# Fitting a helical minibinder to RamA

The site on RamA, a protein from Enterobacterales, poses a mixed chemical problem. Tyrosines and aliphatic side chains lie among charged residues, amides and exposed backbone groups. A binder has to cover the nonpolar surface while leaving the polar groups with partners, whether its own atoms or water. Here the binder has 76 residues and presents two helices to the target.

Target sequence: MKKEIIDDLITWINSDLTRPLKIKDVARKAGYSKWHLQRVFYNITNQKLGNYIRERRLAQAANDLKCTDDRIIDISMKYGYDSQQSFSRVFVRRYQITPLSYRRMGRTANNQCINAHNV

Starting binder sequence: PPPSPEEEEDQRRKRAIQRLIRKVRRILKALAKEARAIRKSGDAGSPRAQAALRAIMQIKFLLIQLSQKLTELAAQ

Computed backbone of the complex, before any changes:
């Protein structure tokens, strides 16, 4: 079933958000053309595939800001951004706060890390 | 072929979650606009203005965490 294929694809995407996840890579994993994958993904999830991947990467980057001491430039590269500047621009557009300010809030607000027990 | 009743309910849930995510994004933008207005006001240094700015930042942080949780739920 197309839904089962898309659900498996979502699981695969989320298992490692740092891997190459261009549309062509995801299409190859699914056994679909790029066009067919994007259409089927949208019909099932009500989201564009590219937007979904960006959202998941941003959310995981935000978790890394709270839960690690990794440099912001290293976090940006980890999730496929060409520079810290481009990462920061996207982060601010989505969350209306800088990555540095978000890190500071997470450190002083007694927040639980999503992967708090992962050493 | 048409979706099953279970697939239709799942799609309704996902659409509702996406609507909530969009609402959170709009609220974050409105809070950013309000913070800018406070900083440009004549009483930006007052204790009341500073308390408002701190509250806005705390609310933004909570809304970002909510957005992250909603994104997780949309993937299920």

All structures and changes in binding described here are computed predictions, and none has been measured. Each design is made from the running best, initially the starting binder, and compared with it. Edits always refer to binder residues.

Design 1. Q18R gives much lower predicted affinity. In the binder's first helix, Q18 lies against target Q47 and hydrogen-bonds to it. Arginine keeps the contact but loses the bond, while binder S67 gains one to target R94. The shorter, neutral amide may simply fit this polar loop better.

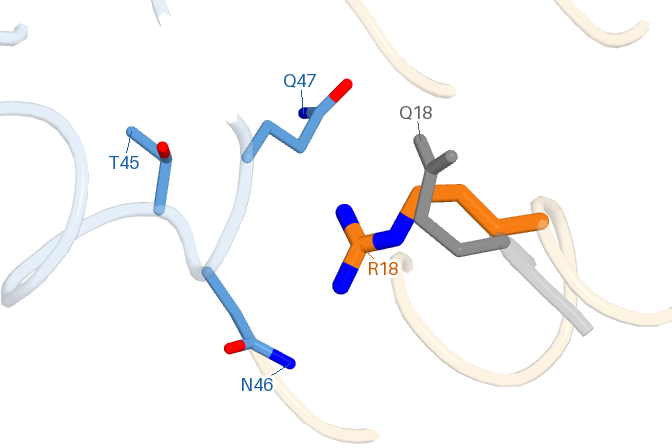
Q18R near target T45, N46 and Q47, with the old side chain in gray, the new one in orange and target residues in blue. The close-ups each come from a single predicted structure, whose polar contacts are dashed; the text follows the consensus of the predictions, so the two can differ.

Design 2. With A74G, predicted affinity is far lower. Binder A74, late in the second helix, only grazes target Q47, yet the glycine variant cannot be placed on the target with confidence. So slight a contact does not explain the result, though glycine's flexibility could loosen the end of the helix.

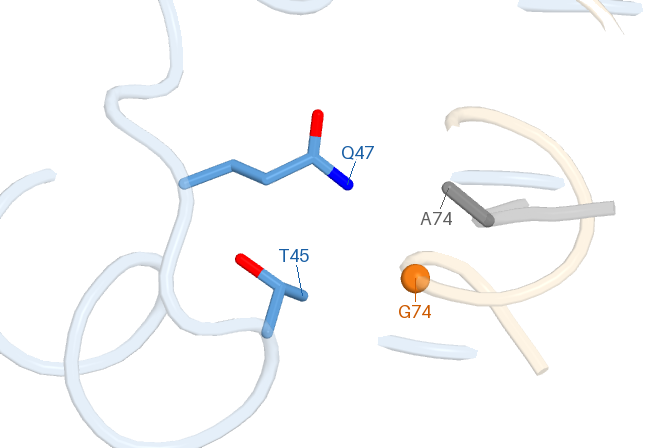
A74G beside target T45 and Q47.

Design 3. E72V raises predicted affinity and is carried forward in the running best. The glutamate, in the second helix, makes only marginal contact with target R56 and I114, whereas valine rests against R56. Elsewhere, binder K14 gains a hydrogen bond to the backbone of target I44 and a contact with T45, and binder Q68 moves its hydrogen bond from target Y102 to Y95. An acid looks like a natural partner for arginine, but arginine also has a hydrocarbon stem, and covering it may be worth more here.

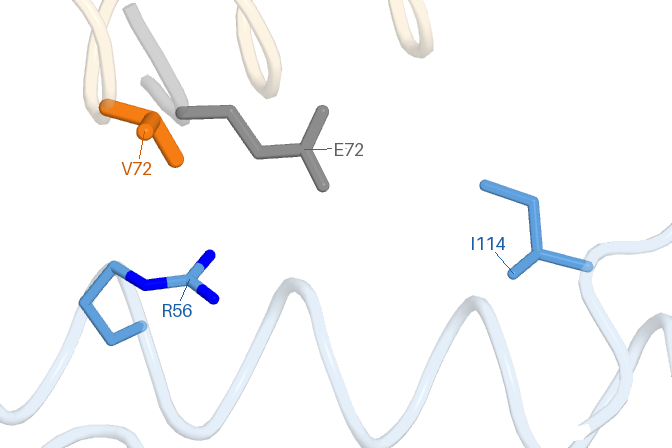
E72V with target R56 and I114.

Design 4. V72T lowers predicted affinity. Threonine has nearly the shape of valine, with a hydroxyl in place of one methyl group, but it hardly engages target R56. This close comparison suggests that nonpolar surface is what matters at binder position 72.

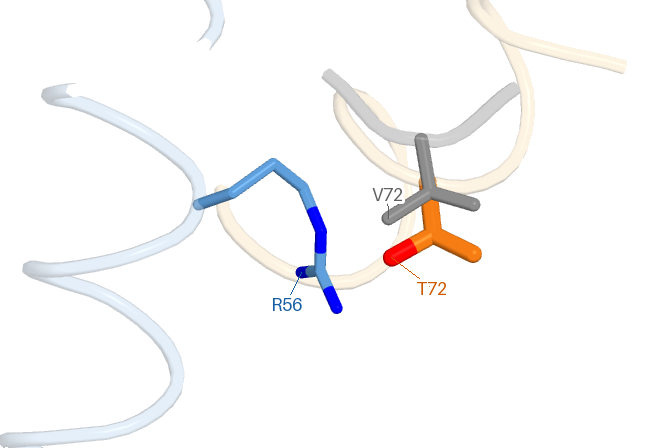
V72T next to target R56.

Design 5. Q76R leaves predicted affinity much lower. The binder's last residue has no persistent target contact in the running best, and with arginine there the arrangement of the complex becomes uncertain. The contacts offer no explanation for the loss.

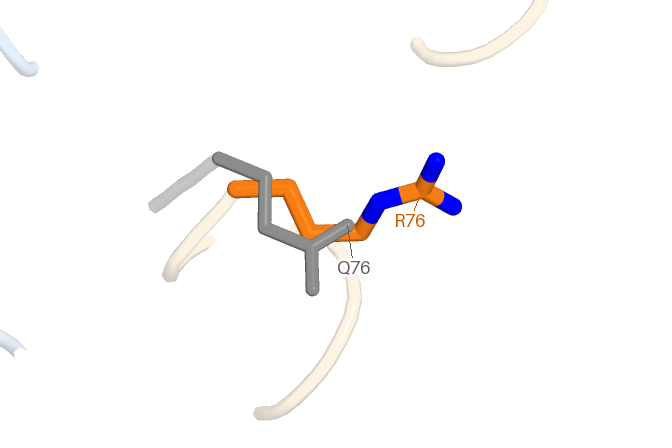
Q76R, with no target residue close enough to be drawn.

Design 6. For R25V, predicted affinity drops steeply. In the running best, R25 of the first helix forms a salt bridge with target E55 and lies against target R94, despite their like charges. Valine has neither the reach nor the charge for that bridge, which may be why no reliable binding mode emerges.

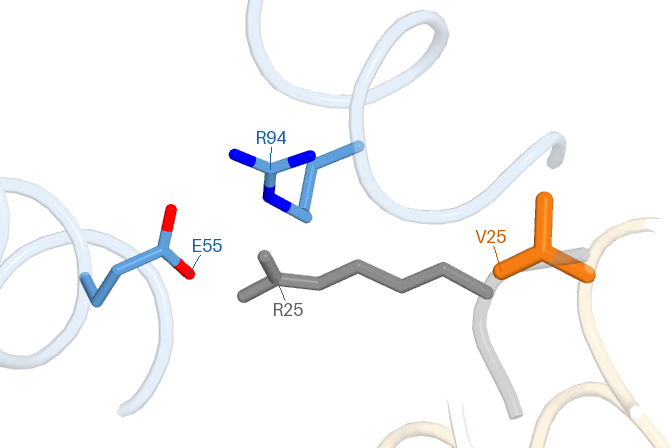
R25V overlaid on the earlier design's pose, with target E55 and R94.

Design 7. Q11E sharply lowers predicted affinity. Binder Q11, in the first helix, hydrogen-bonds to target N46 and to the backbone of target N43 and I44. Glutamate is similar in size, but its charged side chain cannot donate hydrogen bonds to backbone carbonyls. The missing donor is a plausible cause, although the variant's placement is too uncertain to show it.

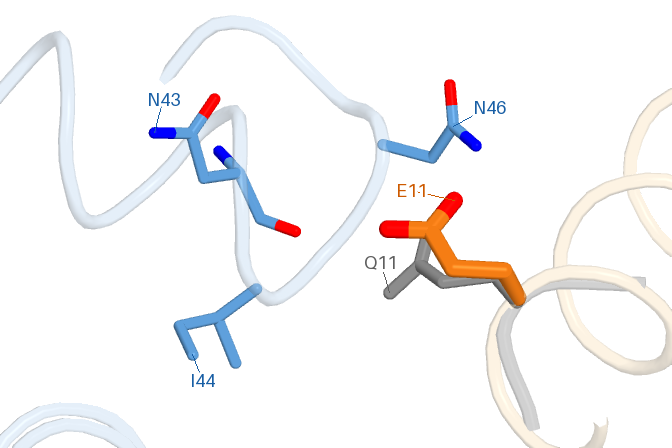
Q11E overlaid on the earlier design's pose, with target N43, I44 and N46.

Design 8. V72W leaves predicted affinity about the same, so valine stays. Tryptophan still covers target R56 and also reaches H117, N118 and V119 at the target's C-terminus, while binder K14 loses its hydrogen bond to the backbone of target I44. The position seems to accept a small or a large hydrophobic group, with no net reward for the extra surface.

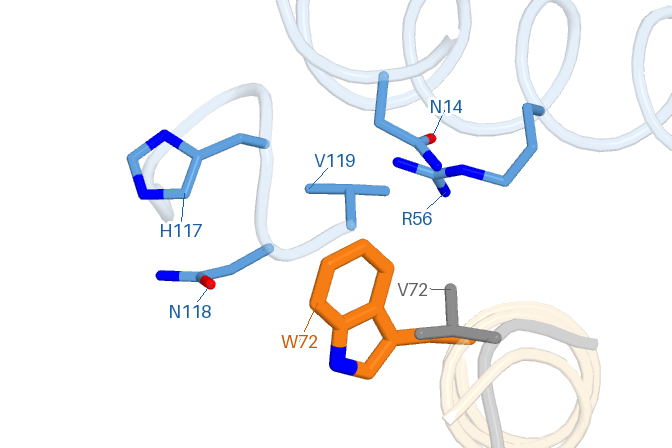
V72W among target N14, R56, H117, N118 and V119.

Design 9. After Q68Y, predicted affinity is far lower. Binder Q68, in the second helix, fits against target A59 and Y95 and hydrogen-bonds to the latter. The tyrosine variant has no dependable placement. Its hydroxyl could form hydrogen bonds, but the rigid ring is probably too bulky for the space that glutamine fills.

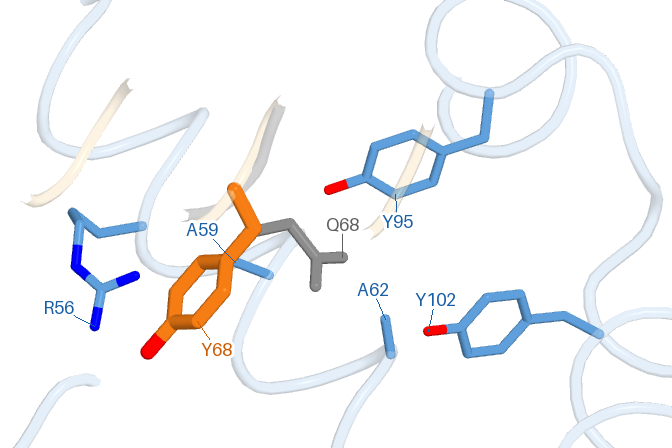
Q68Y overlaid on the earlier design's pose, with target R56, A59, A62, Y95 and Y102.

Design 10. Q68F gives much lower predicted affinity. The binder adopts a different pose, in which residue 68 leaves target A59 and Y95 for target L9, I10, I13, F41, I44 and T45. These hydrophobic contacts look attractive, but they come at the expense of the original arrangement. Together with Q68Y, this suggests that the original site accommodates an aromatic ring poorly.

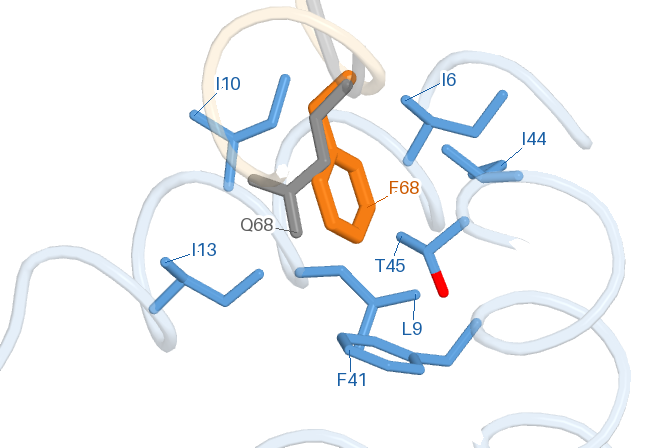
Q68F with the old binder overlaid on the new pose, near target I6, L9, I10, I13, F41, I44 and T45.

Design 11. Q18R, now on the binder carrying E72V, lowers predicted affinity. Glutamine here simply rests on target Q47, while arginine contacts target N46 and Q47 and hydrogen-bonds to both, to N46 through its backbone. Meanwhile, binder Q65 loses a hydrogen bond to target K66. Arginine is disfavored in both backgrounds, whether it loses or gains local bonds, so those bonds alone do not explain the preference.

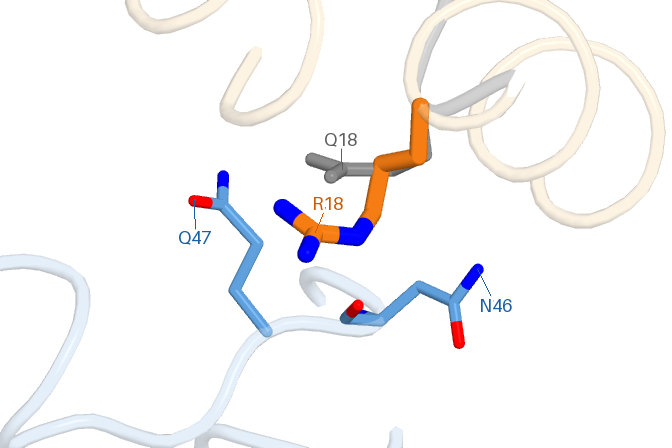
Q18R beside target N46 and Q47.

Design 12. A74L makes little difference to predicted affinity and is not kept. Alanine only skims target T45 and Q47, whereas leucine settles against Q47. Binder Q18 trades its contact with that residue for a hydrogen bond to the backbone of target N46, which binder K14 now also touches. Hydrogen bonds from binder Q11 to the target I44 backbone and from binder Q65 to target K66 disappear, so gains and losses may cancel. Alanine and leucine both favor helices, which could be what separates them from glycine.

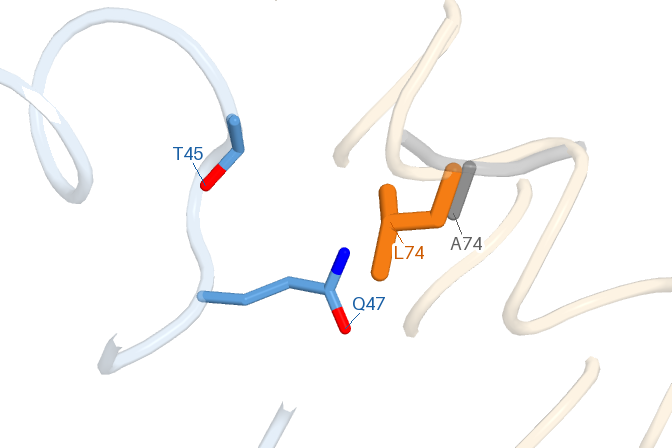
A74L beside target T45 and Q47.

Design 13. With K60Y, predicted affinity is higher, and the edit joins E72V in the running best. The lysine, in the second helix, touches target Q96 and hydrogen-bonds to its backbone. Tyrosine instead bonds to the backbone of target Y95 and nestles among Y95, I97 and Y102. A ring tipped with a hydroxyl appears to suit this patch, covering nonpolar side chains while satisfying a backbone group. Other shifts may contribute: binder R36 bonds to the target Q96 backbone, binder R39 meets target M105, and the backbone of binder T71 bonds to target Q47. In exchange, binder Q18, M57 and Q65 lose contacts with target Q47, I97 and K66, respectively.

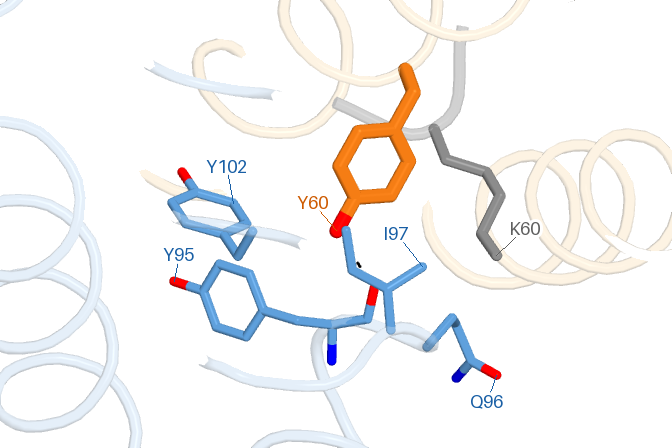
K60Y with target Y95, Q96, I97 and Y102.

Design 14. R25D results in lower predicted affinity. Aspartate turns the like-charge pairing with target R94 into a salt bridge, and binder S67 gains a hydrogen bond to the same residue. However, arginine's bridge to target E55 and its packing against R94 are gone, and together they seem to be worth more.

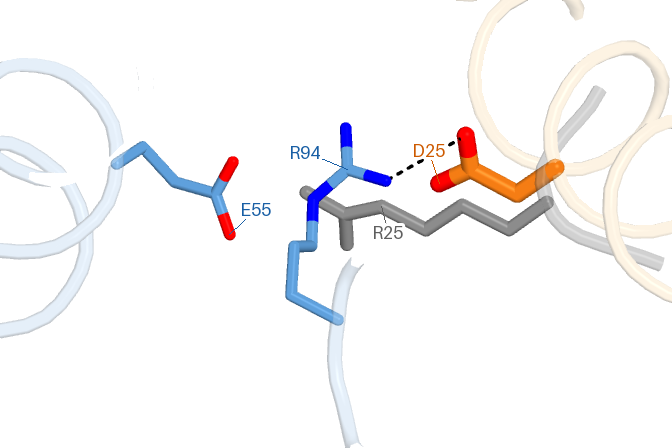
R25D with target E55 and R94.

Design 15. R36K leaves predicted affinity essentially unchanged, and arginine is retained. Lysine at this first-helix position loses the hydrogen bond to the target Q96 backbone and finds no lasting partner. The bond from the binder T71 backbone to target Q47 also goes, suggesting that neither contributes much.

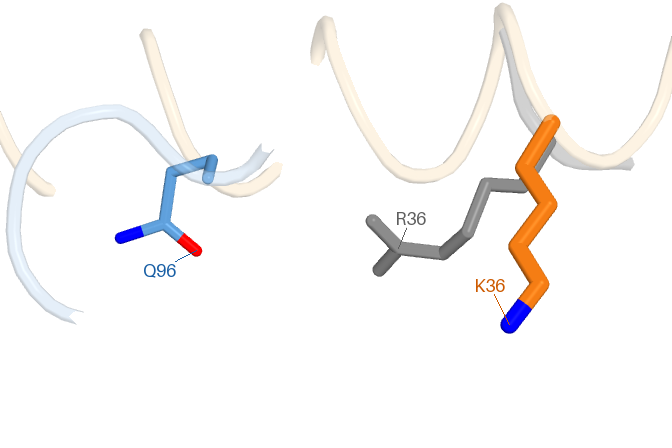
R36K near target Q96.

Design 16. With A75V, predicted affinity stays about level, so alanine remains. At the end of the second helix, valine keeps alanine's contact with target Y52 and adds target I10 and T45. Losses nearby may offset this: binder V72 comes away from target R56, and the backbones of binder T71 and Q76 lose hydrogen bonds to target Q47 and K3, respectively.

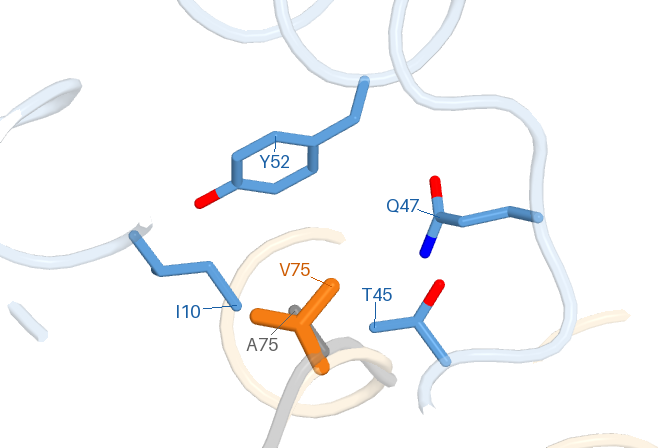
A75V among target I10, T45, Q47 and Y52.

Design 17. R25E makes predicted affinity much lower. Glutamate lies against target R94 and forms a salt bridge with it, but the bridge to target E55 is lost. Binder S67 gains a hydrogen bond to target R94, and binder F61 reaches target N111. Binder Y60 exchanges contact with target Y102 for Q96, while binder R36 and R39 let go of target Q96 and M105. None of the three replacements for R25 can form a salt bridge with target E55, which points to that pairing as the important one.

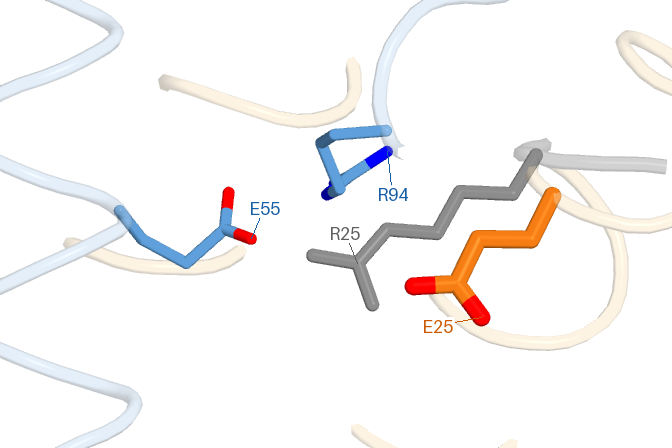
R25E with target E55 and R94.

The best design overall is design 13, which carries K60Y/E72V and has much higher predicted affinity than the starting binder. Its interface is modelled with confidence.

Final binder sequence: PPPSPEEEEDQRRKRAIQRLIRKVRRILKALAKEARAIRKSGDAGSPRAQAALRAIMQIYFLLIQLSQKLTVLAAQ

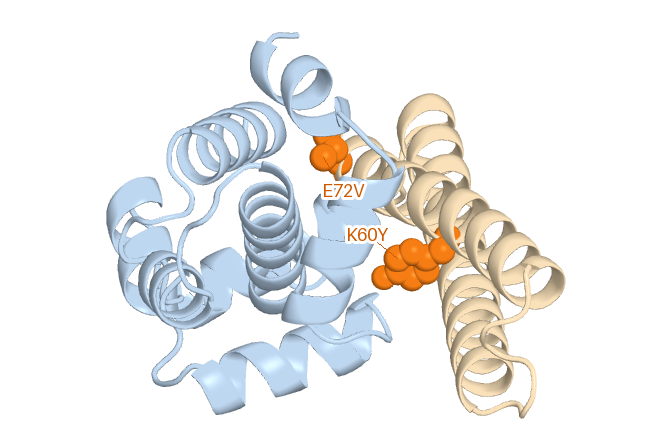
The final complex, with the target in pale blue, the binder in pale orange and the side chains of K60Y/E72V as orange spheres.

The predictions favor a binder whose second helix covers the target's nonpolar surface. Tyrosine suits binder position 60, where it fits among target Y95, I97 and Y102 and bonds to the backbone. Binder position 72 prefers a hydrophobic side chain against target R56, and valine is enough. Binder position 68 favors glutamine, hydrogen-bonded to target Y95, over either aromatic residue tried. Binder M57, F61 and I64 extend the packing across target Y95, Y102 and M105, though no edit tests them.

On the binder's first helix, the predictions favor specific polar partners: glutamine at 11 to donate hydrogen bonds to the backbone of target N43 and I44, glutamine over arginine at 18, and arginine at 25 to reach target E55. They argue against acids at binder positions 11 and 25, valine at 25, glutamate or threonine at 72, glycine at 74 and arginine at 76. Larger hydrophobic side chains at binder positions 72, 74 and 75 are tolerated, but their extra contacts come with losses elsewhere and leave predicted affinity about the same.